The starting design was an 89-residue minibinder against a YbjN domain-containing protein from Brevundimonas.

Target sequence: MRRLLTAAAFTAALAISSPGLAQTPAPAAPVAQGAHPGLPIADMVTWLNAKGAQVSPLQRSGDQAYVTVQDAGLTWVLFFYSCRADVCGDIQFSAFFSNPEITIEKINDWNRDQRFLKAFFGTETTGEKVATVQSDAVLFPQLGVDQLGDYAQLWTSLLAQFGTHIGYFTAEGEAAPSAQPPAAQ

Starting binder sequence: RPPRMISVRAFQLMLFRGTLGEMEAFFPEFSDEERRAAQARARELKALFDEIAAIVDDPGRAEEVDRKLAEARRLLGRLAADVERILAR

Computed backbone of the complex, before any changes:
């Protein structure tokens, strides 16, 4: 049993990228679902910049497309999914924290007690504690980029609360503390 | 360490190290020849991971980091396929 589950986990990493086969003439009938348009990445980036966020150039790593977003002292990532020609049907907000005070119990407490944002505990082979926190959103092209407003506001509000929960933030809305006193050696 | 946020590239490296560690837990179950080959691949991967870690957040070397991450993924995938074949028999 253990070996079969392990085998399935290992093979998921190799995706073959192909150019999209978007070849659609204008449809003569109502568009079937599935091949949804979404929002263009460029429009979402423009929207974020217009709100005062600093957004990195589009980056690709394996089969993931993403931008890094700096806003109001928070640094996080917007992943783009279900994309055809950079028009994407869903997105994921993500952030990654390292803090020695992160424990699986704190992460489980958050997941039990909070909605919307869910987190995962990890330990690097060096012993470093890491939390990943994520929130996904499906995009509806008829709503345009304005639909991002509620998603982004909820994300940033709860991300700040999460940062406090795991000992990252020391005051509301401030940048991540780089001045936490070093541990005595 | 002080608390910090982690870049996507550094996080991906962390996942690769973890995946290798999970595979290494099965190495004692391999034959001597299989284990030796797997250990040699694991050493190659660890050396590559260390090279990536040294430059992962250098903004002037992002393309080099991405190339090395892609190579690490390929090597990790080959090892994973070997481990899966061994464990499935």

The structures and binding changes reported here were all predicted, and none was measured.

The binder sat across two parts of the target. Its short strand paired with a target strand, binder Arg4 and Ile6 making backbone hydrogen bonds to target Ser98 and Phe96. Nearby, binder Met5 and the first helix's Val8, Phe11 and Met14 lay against the target's sheet. At the second site, the rest of that helix and the binder's third helix gathered around Phe10 in the target's N-terminal helix.

## Round 1: position 11

After p.Phe11Tyr, the binder was predicted to bind more tightly, and the variant became the baseline. Binder Phe11 had rested on target Phe96, Val130 and Thr132. Tyrosine kept the ring against the first two and formed a hydrogen bond to the threonine. The gain plausibly came from placing a hydroxyl where a hydrophobic patch had a polar edge, although a few contacts elsewhere also changed.

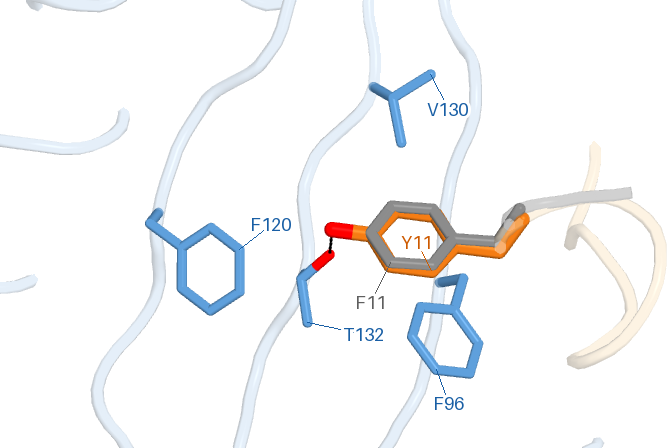
The p.Phe11Tyr site, with the old side chain in gray, the new one in orange, and target Phe96, Phe120, Val130 and Thr132 in blue. Dashes in these pictures mark polar contacts in a single prediction; the text goes by what most predictions agree on, which may be fewer bonds.

## Round 2: position 6

For p.Ile6Leu, the computed call was no real difference, so the baseline stood. Leucine preserved the strand's backbone hydrogen bond to target Phe96 and still touched target Ser98 and Val130, but lost the packing against target Phe96 and Phe97. Binder Tyr11 also switched its hydrogen bond from target Thr132 to Glu124. With the strand pairing intact, an isomer of similar bulk appeared tolerable.

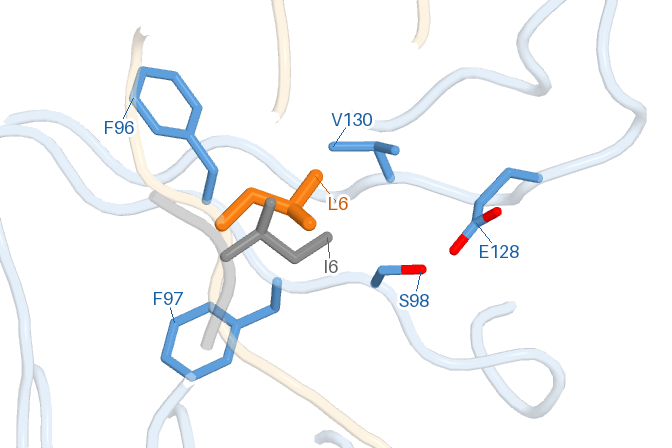
The p.Ile6Leu site beside target Phe96, Phe97, Ser98 and Val130.

## Round 3: position 23

For the p.Met23Gln variant, binding was expected to be far weaker than the baseline's, and the mutation was dropped. Binder Met23, in the first helix, had lain against target Phe10, whereas the variant could not be placed reliably on the target. Glutamine has a similar reach but ends in a polar amide, probably a poor cover for that aromatic ring.

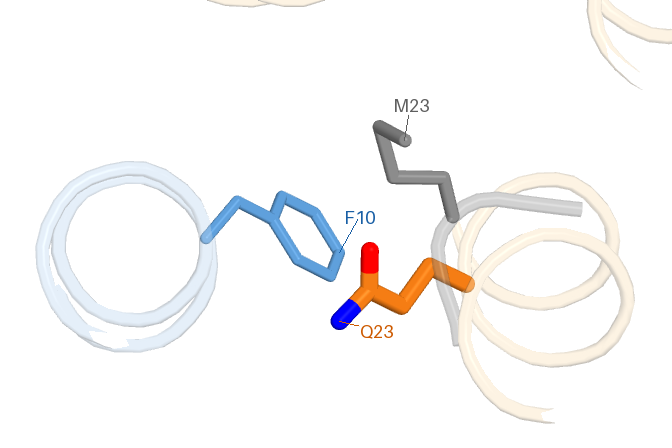
The p.Met23Gln variant overlaid on the baseline pose, with target Phe10.

## Round 4: positions 26 and 73

Variant p.Phe26Ile + p.Arg73Glu gave approximate parity in predicted affinity, and neither mutation was kept. In the binder's first helix, Ile26 touched target Thr6 and Phe10 as phenylalanine had, suggesting that this contact did not require a ring. In the third helix, Glu73 replaced arginine's hydrogen bonds to target Ser18 and the Leu14 backbone with simple packing against target Ser18 and Pro19. Opposing effects within the pair could not be excluded.

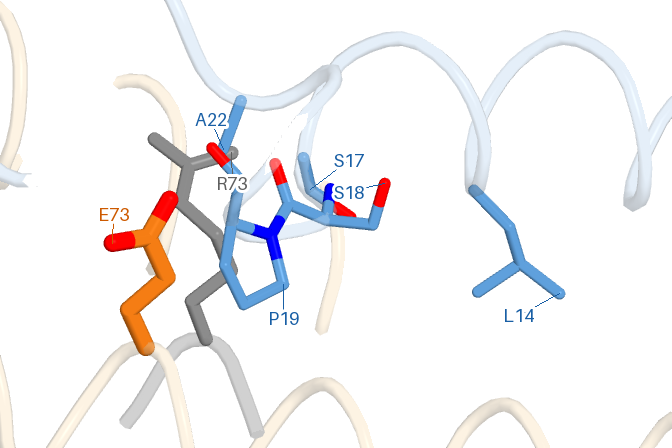
The p.Arg73Glu site with target Leu14, Ser17, Ser18 and Pro19.

## Round 5: position 66

Were the binder to take on p.Asp66Arg, the predicted result would be a large loss of binding, so aspartate stayed. Binder Asp66 had only grazed target Arg60, and the variant yielded no trustworthy complex. A positive charge near that arginine may have been repelled, but so slight a contact did not explain the size of the loss.

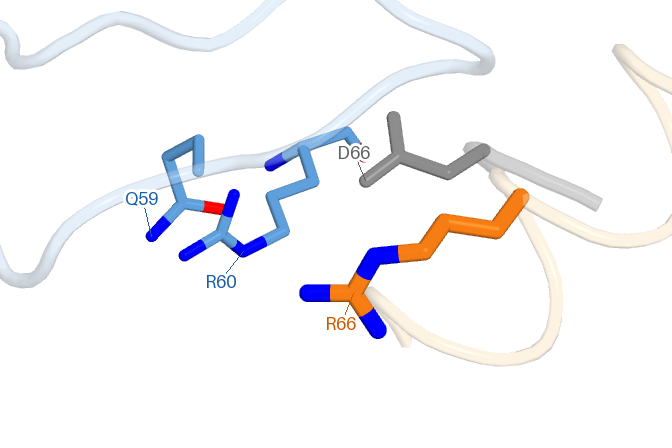
The p.Asp66Arg variant overlaid on the baseline pose, near target Gln59 and Arg60.

## Round 6: position 84

In silico, the p.Glu84Arg variant's affinity was about level with the baseline's, and it was not adopted. Binder Glu84, in the third helix, had touched target Ala7 and Thr11, hydrogen bonding to both the backbone and side chain of the threonine. Arginine still bonded to that residue. The site seemed to accept a long polar side chain of either charge.

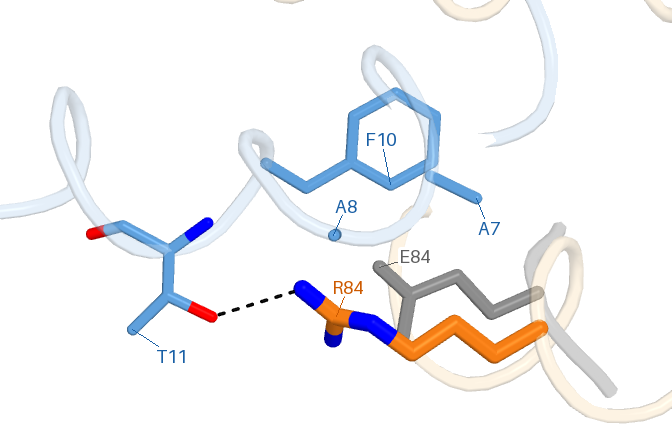
The p.Glu84Arg site with target Ala7, Ala8, Phe10 and Thr11.

## Round 7: position 16

After p.Phe16Gln, the binder was predicted to bind far more loosely, and the baseline was unchanged. The variant had no dependable placement, yet binder Phe16 had made no consistent contact with the target, so the contacts offered no explanation. The ring may have helped to seat the first helix within the binder's own fold.

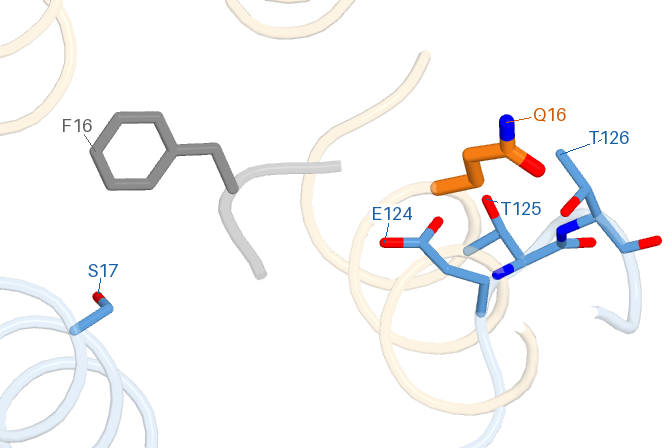
The p.Phe16Gln variant overlaid on the baseline pose, with target Ser17, Glu124, Thr125 and Thr126.

## Round 8: position 14

For p.Met14Phe, the computed call was much better, and the mutation joined Tyr11 in the baseline. Binder Met14 had rested on target Glu124, Glu128 and Val130. Phenylalanine held those contacts and extended over target Gly122 and Thr123, while binder Arg17 came against target Glu124. Glycine has no side chain and leaves a strand's surface open, so a broad, rigid ring probably covered this spot better than flexible methionine.

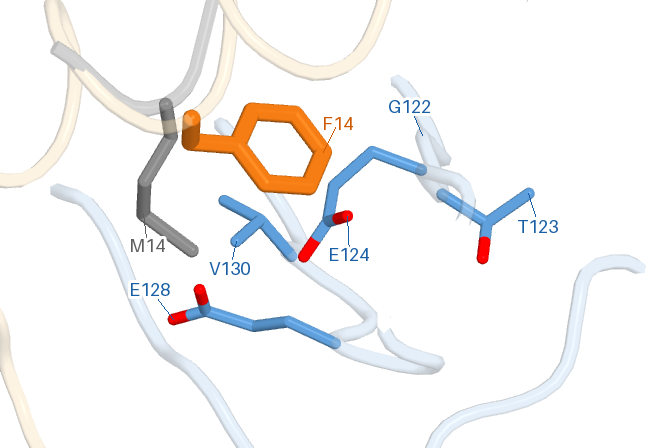
The p.Met14Phe site with target Gly122, Thr123, Glu124, Glu128 and Val130.

## Round 9: positions 8 and 87

For the p.Val8Gly + p.Leu87Ile variant, binding was expected to be far weaker than the baseline's, and both mutations were discarded. No credible bound arrangement emerged. Binder Val8 had occupied a hydrophobic patch formed by target Tyr66, Val77 and Phe79, and binder Leu87 had touched target Arg3. Glycine would uncover the patch and tends to destabilize helices, making it the likelier cause, but neither mutation was tested alone.

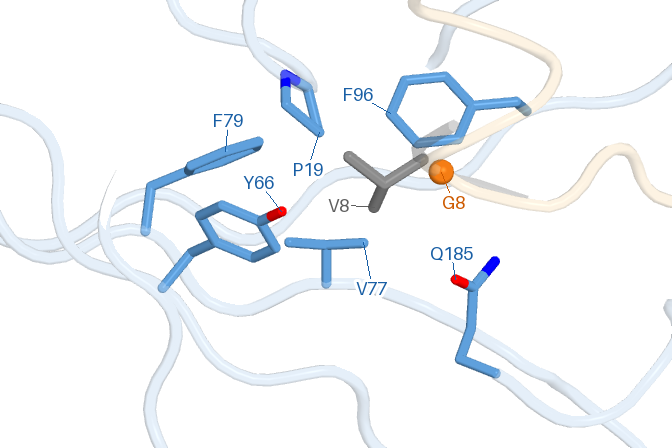
The p.Val8Gly site with target Pro19, Tyr66, Val77 and Phe79.

## Round 10: position 73

Variant p.Arg73Glu, this time alone, gave approximate parity in predicted affinity and was not kept. Binder Arg73 had bonded to the backbone of target Leu14 and touched target Ser18, whereas glutamate only brushed the leucine. As in round 4, the arginine's contacts appeared to contribute little.

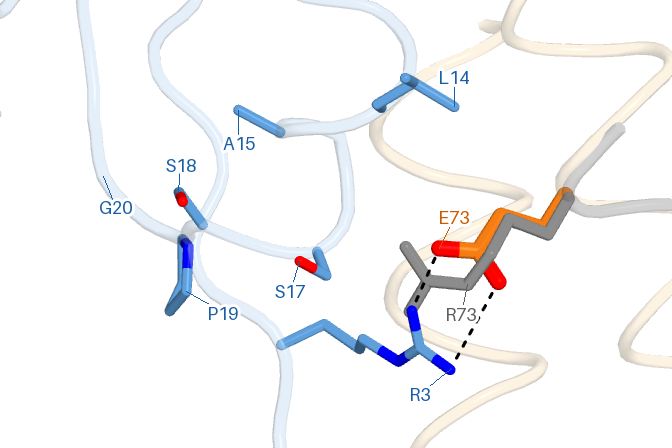
The p.Arg73Glu site beside target Leu14, Ala15, Ser17, Ser18 and Pro19.

## Round 11: position 1

Were the binder to take on p.Arg1Ser, the modelled result would be essentially unchanged binding, so the baseline stood. Binder Arg1 had made a backbone hydrogen bond to target Asn99 and leaned on target Pro100. Serine kept only a glancing contact with the proline, while binder Gln12 gained a bond to the backbone of target Ser17. Chain ends are often mobile, which may have made the terminal contacts cheap to lose.

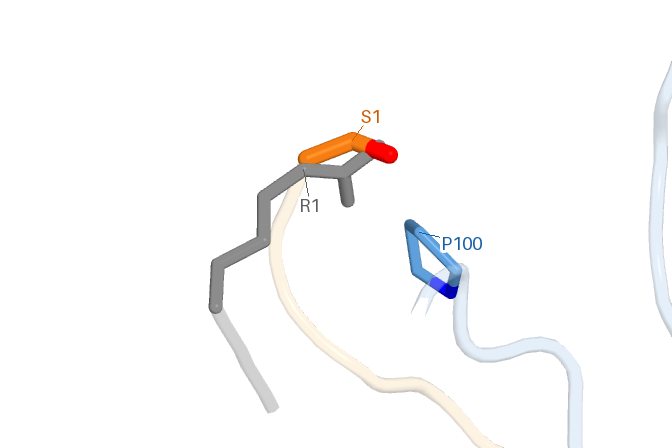
The p.Arg1Ser site near target Pro100, with the baseline binder overlaid on the variant's pose.

## Round 12: positions 4 and 59

In silico, the affinity of p.Arg4Leu + p.Pro59Met declined sharply from the baseline's, and the pair was dropped. The variant could not be positioned with any certainty. Binder Arg4 had paired with target Ser98 through its backbone, a bond leucine could in principle also make, and binder Pro59 had sat in a loop without a lasting target contact. Losing either the strand's charge or the loop's stiffness might have mattered, but the contacts did not settle it.

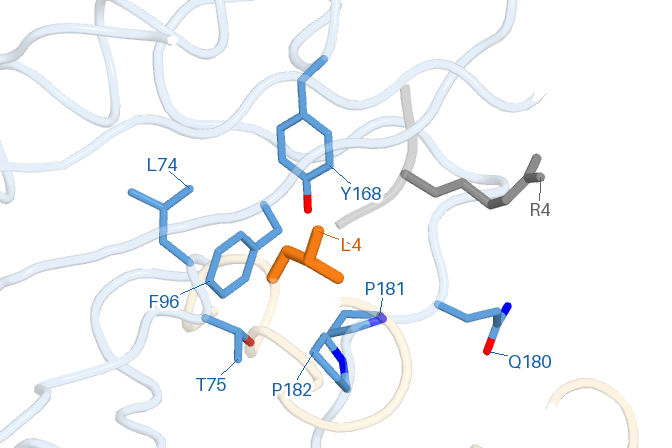
The p.Arg4Leu site overlaid on the baseline pose, with target Leu74, Thr75, Phe96 and Tyr168.

## Round 13: position 6

After p.Ile6Phe, the binder was predicted to bind much more loosely, and isoleucine stayed. Binder Ile6 had fitted against target Phe96, Ser98 and Val130, while the phenylalanine variant gave no convincing complex. Since leucine had been tolerated, the ring was probably too bulky for this space and may have disturbed the strand pairing.

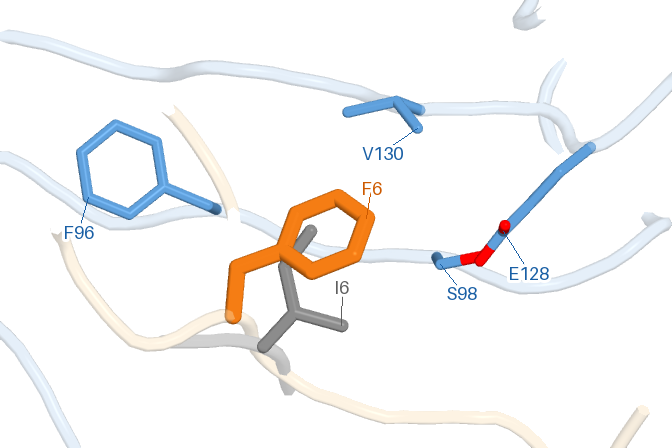
The p.Ile6Phe site with target Phe96, Ser98, Glu128 and Val130.

## Round 14: position 11

For p.Tyr11Val, the computed call was much worse, and tyrosine was retained. Binder Tyr11 had spanned target Phe96, Val130 and Thr132 and hydrogen bonded to the last. The variant had no reliable binding mode. Valine is short, lacks a hydroxyl and is not favored in helices, so it presumably could replace neither the packing nor the bond.

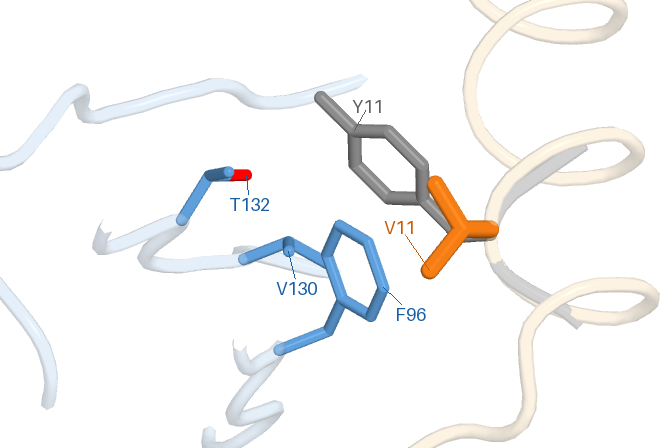
The p.Tyr11Val variant overlaid on the baseline pose, with target Phe96, Val130 and Thr132.

## Round 15: position 14

For the p.Phe14Leu variant, binding was expected to be far weaker than the baseline's, so phenylalanine stayed. Leucine touched target Glu124, Thr126 and Glu128 but lost the ring's contacts with target Gly122, Thr123 and Val130. Binder Tyr11 also lost its bond to target Thr132. Together with round 8, this suggested that hydrophobicity alone was insufficient and that the flat ring mattered.

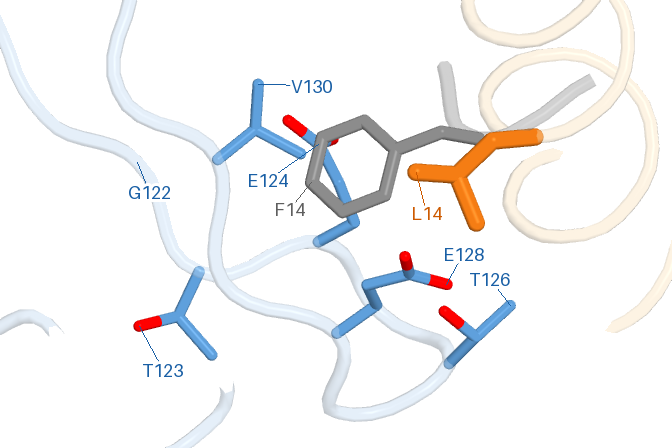
The p.Phe14Leu site with target Gly122, Thr123, Glu124, Thr126, Glu128 and Val130.

## Round 16: position 6

Variant p.Ile6Leu gave a gain in predicted affinity and became the baseline. Leucine kept isoleucine's backbone bond to target Phe96 and its packing against target Phe96, Ser98 and Val130, so the contacts did not explain the gain. The same mutation had been neutral in round 2, before binder Phe14 was present. Both residues touched target Val130, and the ring may have changed which isomer fitted best.

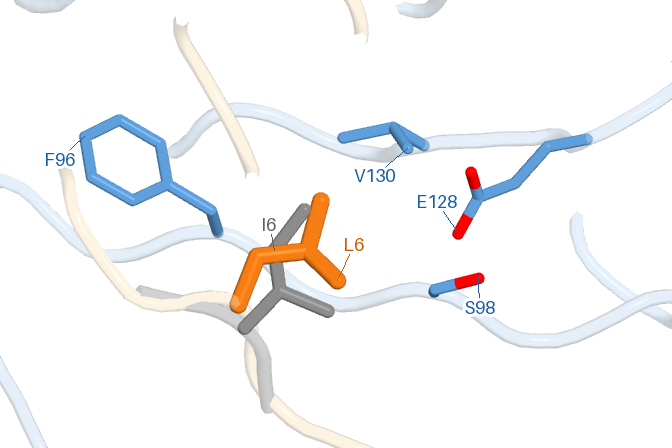
The p.Ile6Leu site with target Phe96, Ser98, Glu128 and Val130.

## Round 17: positions 8 and 18

Were the binder to take on p.Val8Ile + p.Gly18Gln, the predicted result would be improved binding, and both were carried forward. Binder Ile8 placed a slightly larger side chain on target Tyr66, Val77 and Phe79, though it lost valine's contact with target Pro19. Binder Gly18 had scarcely reached target Thr123 and Glu124, whereas glutamine hydrogen bonded to the threonine's backbone. Fuller packing, the new bond or a steadier first helix could each have helped, and the mutations were not separated.

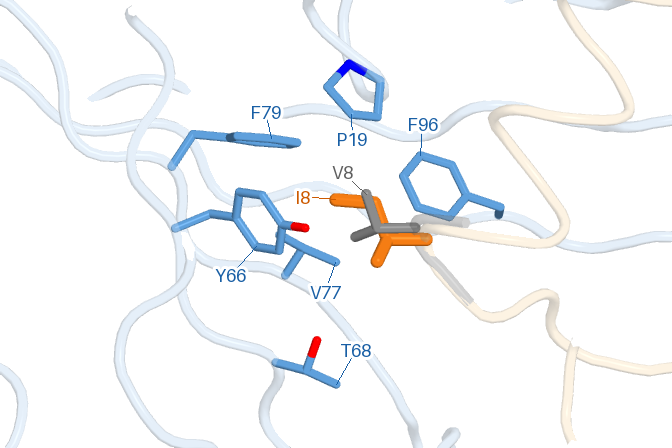
The p.Val8Ile site with target Pro19, Tyr66, Val77 and Phe79.

## Round 18: position 11

In silico, the p.Tyr11Val variant's affinity fell far below that of the updated baseline, and it was rejected. Valine touched only target Phe96, giving up tyrosine's contacts with target Val130 and Thr132. The binder shifted, its Leu6 leaving target Ser98 and Val130 and its Ile8 leaving target Tyr66. The tyrosine therefore seemed to help hold its neighbors in place.

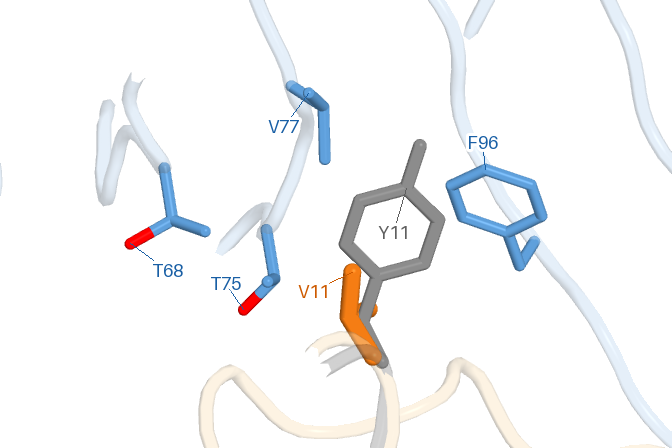
The p.Tyr11Val site with target Thr68, Thr75, Val77 and Phe96, the baseline binder overlaid on the variant's pose.

## The resulting design

The best design was that of round 17, carrying p.Ile6Leu + p.Val8Ile + p.Phe11Tyr + p.Met14Phe + p.Gly18Gln. Its interface was modelled with confidence, and its predicted binding was far better than the starting design's.

Final binder sequence: RPPRMLSIRAYQLFLFRQTLGEMEAFFPEFSDEERRAAQARARELKALFDEIAAIVDDPGRAEEVDRKLAEARRLLGRLAADVERILAR

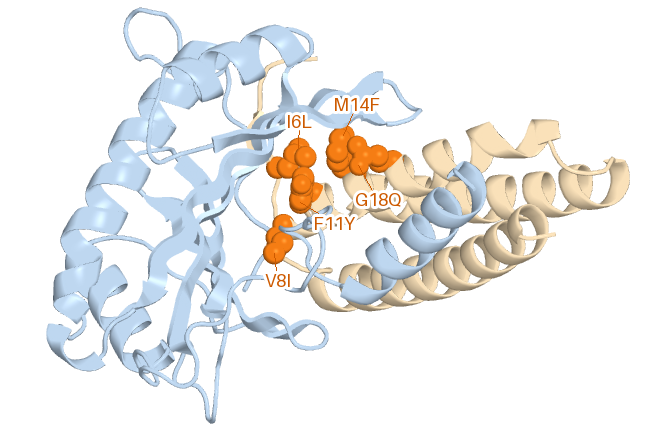
The whole final complex, with the target in pale blue, the binder in pale orange and the side chains that differ from the start as orange spheres.

## What the target favored

The predictions favored a binder strand paired through positions 4 and 6 with target Ser98 and Phe96, backed by closely fitted side chains on the sheet. Binder position 11 did best with tyrosine, bonding to target Thr132, and position 14 with phenylalanine, reaching target Gly122 and Val130. With both rings present, position 6 preferred leucine. Isoleucine at position 8, on the target's Tyr66, Val77 and Phe79 patch, was favored jointly with a hydrogen-bonding glutamine at 18. At the target's helix, Phe10 was better served by nonpolar methionine than by glutamine at binder position 23.

Binder positions 1, 73 and 84 tolerated changes in charge. The predictions argued against smaller aliphatic residues at 11 or 14, a ring at 6, and the paired changes p.Val8Gly + p.Leu87Ile and p.Arg4Leu + p.Pro59Met. They also favored keeping binder Phe16 and Asp66, where having little contact with the target had not made a residue safe to replace.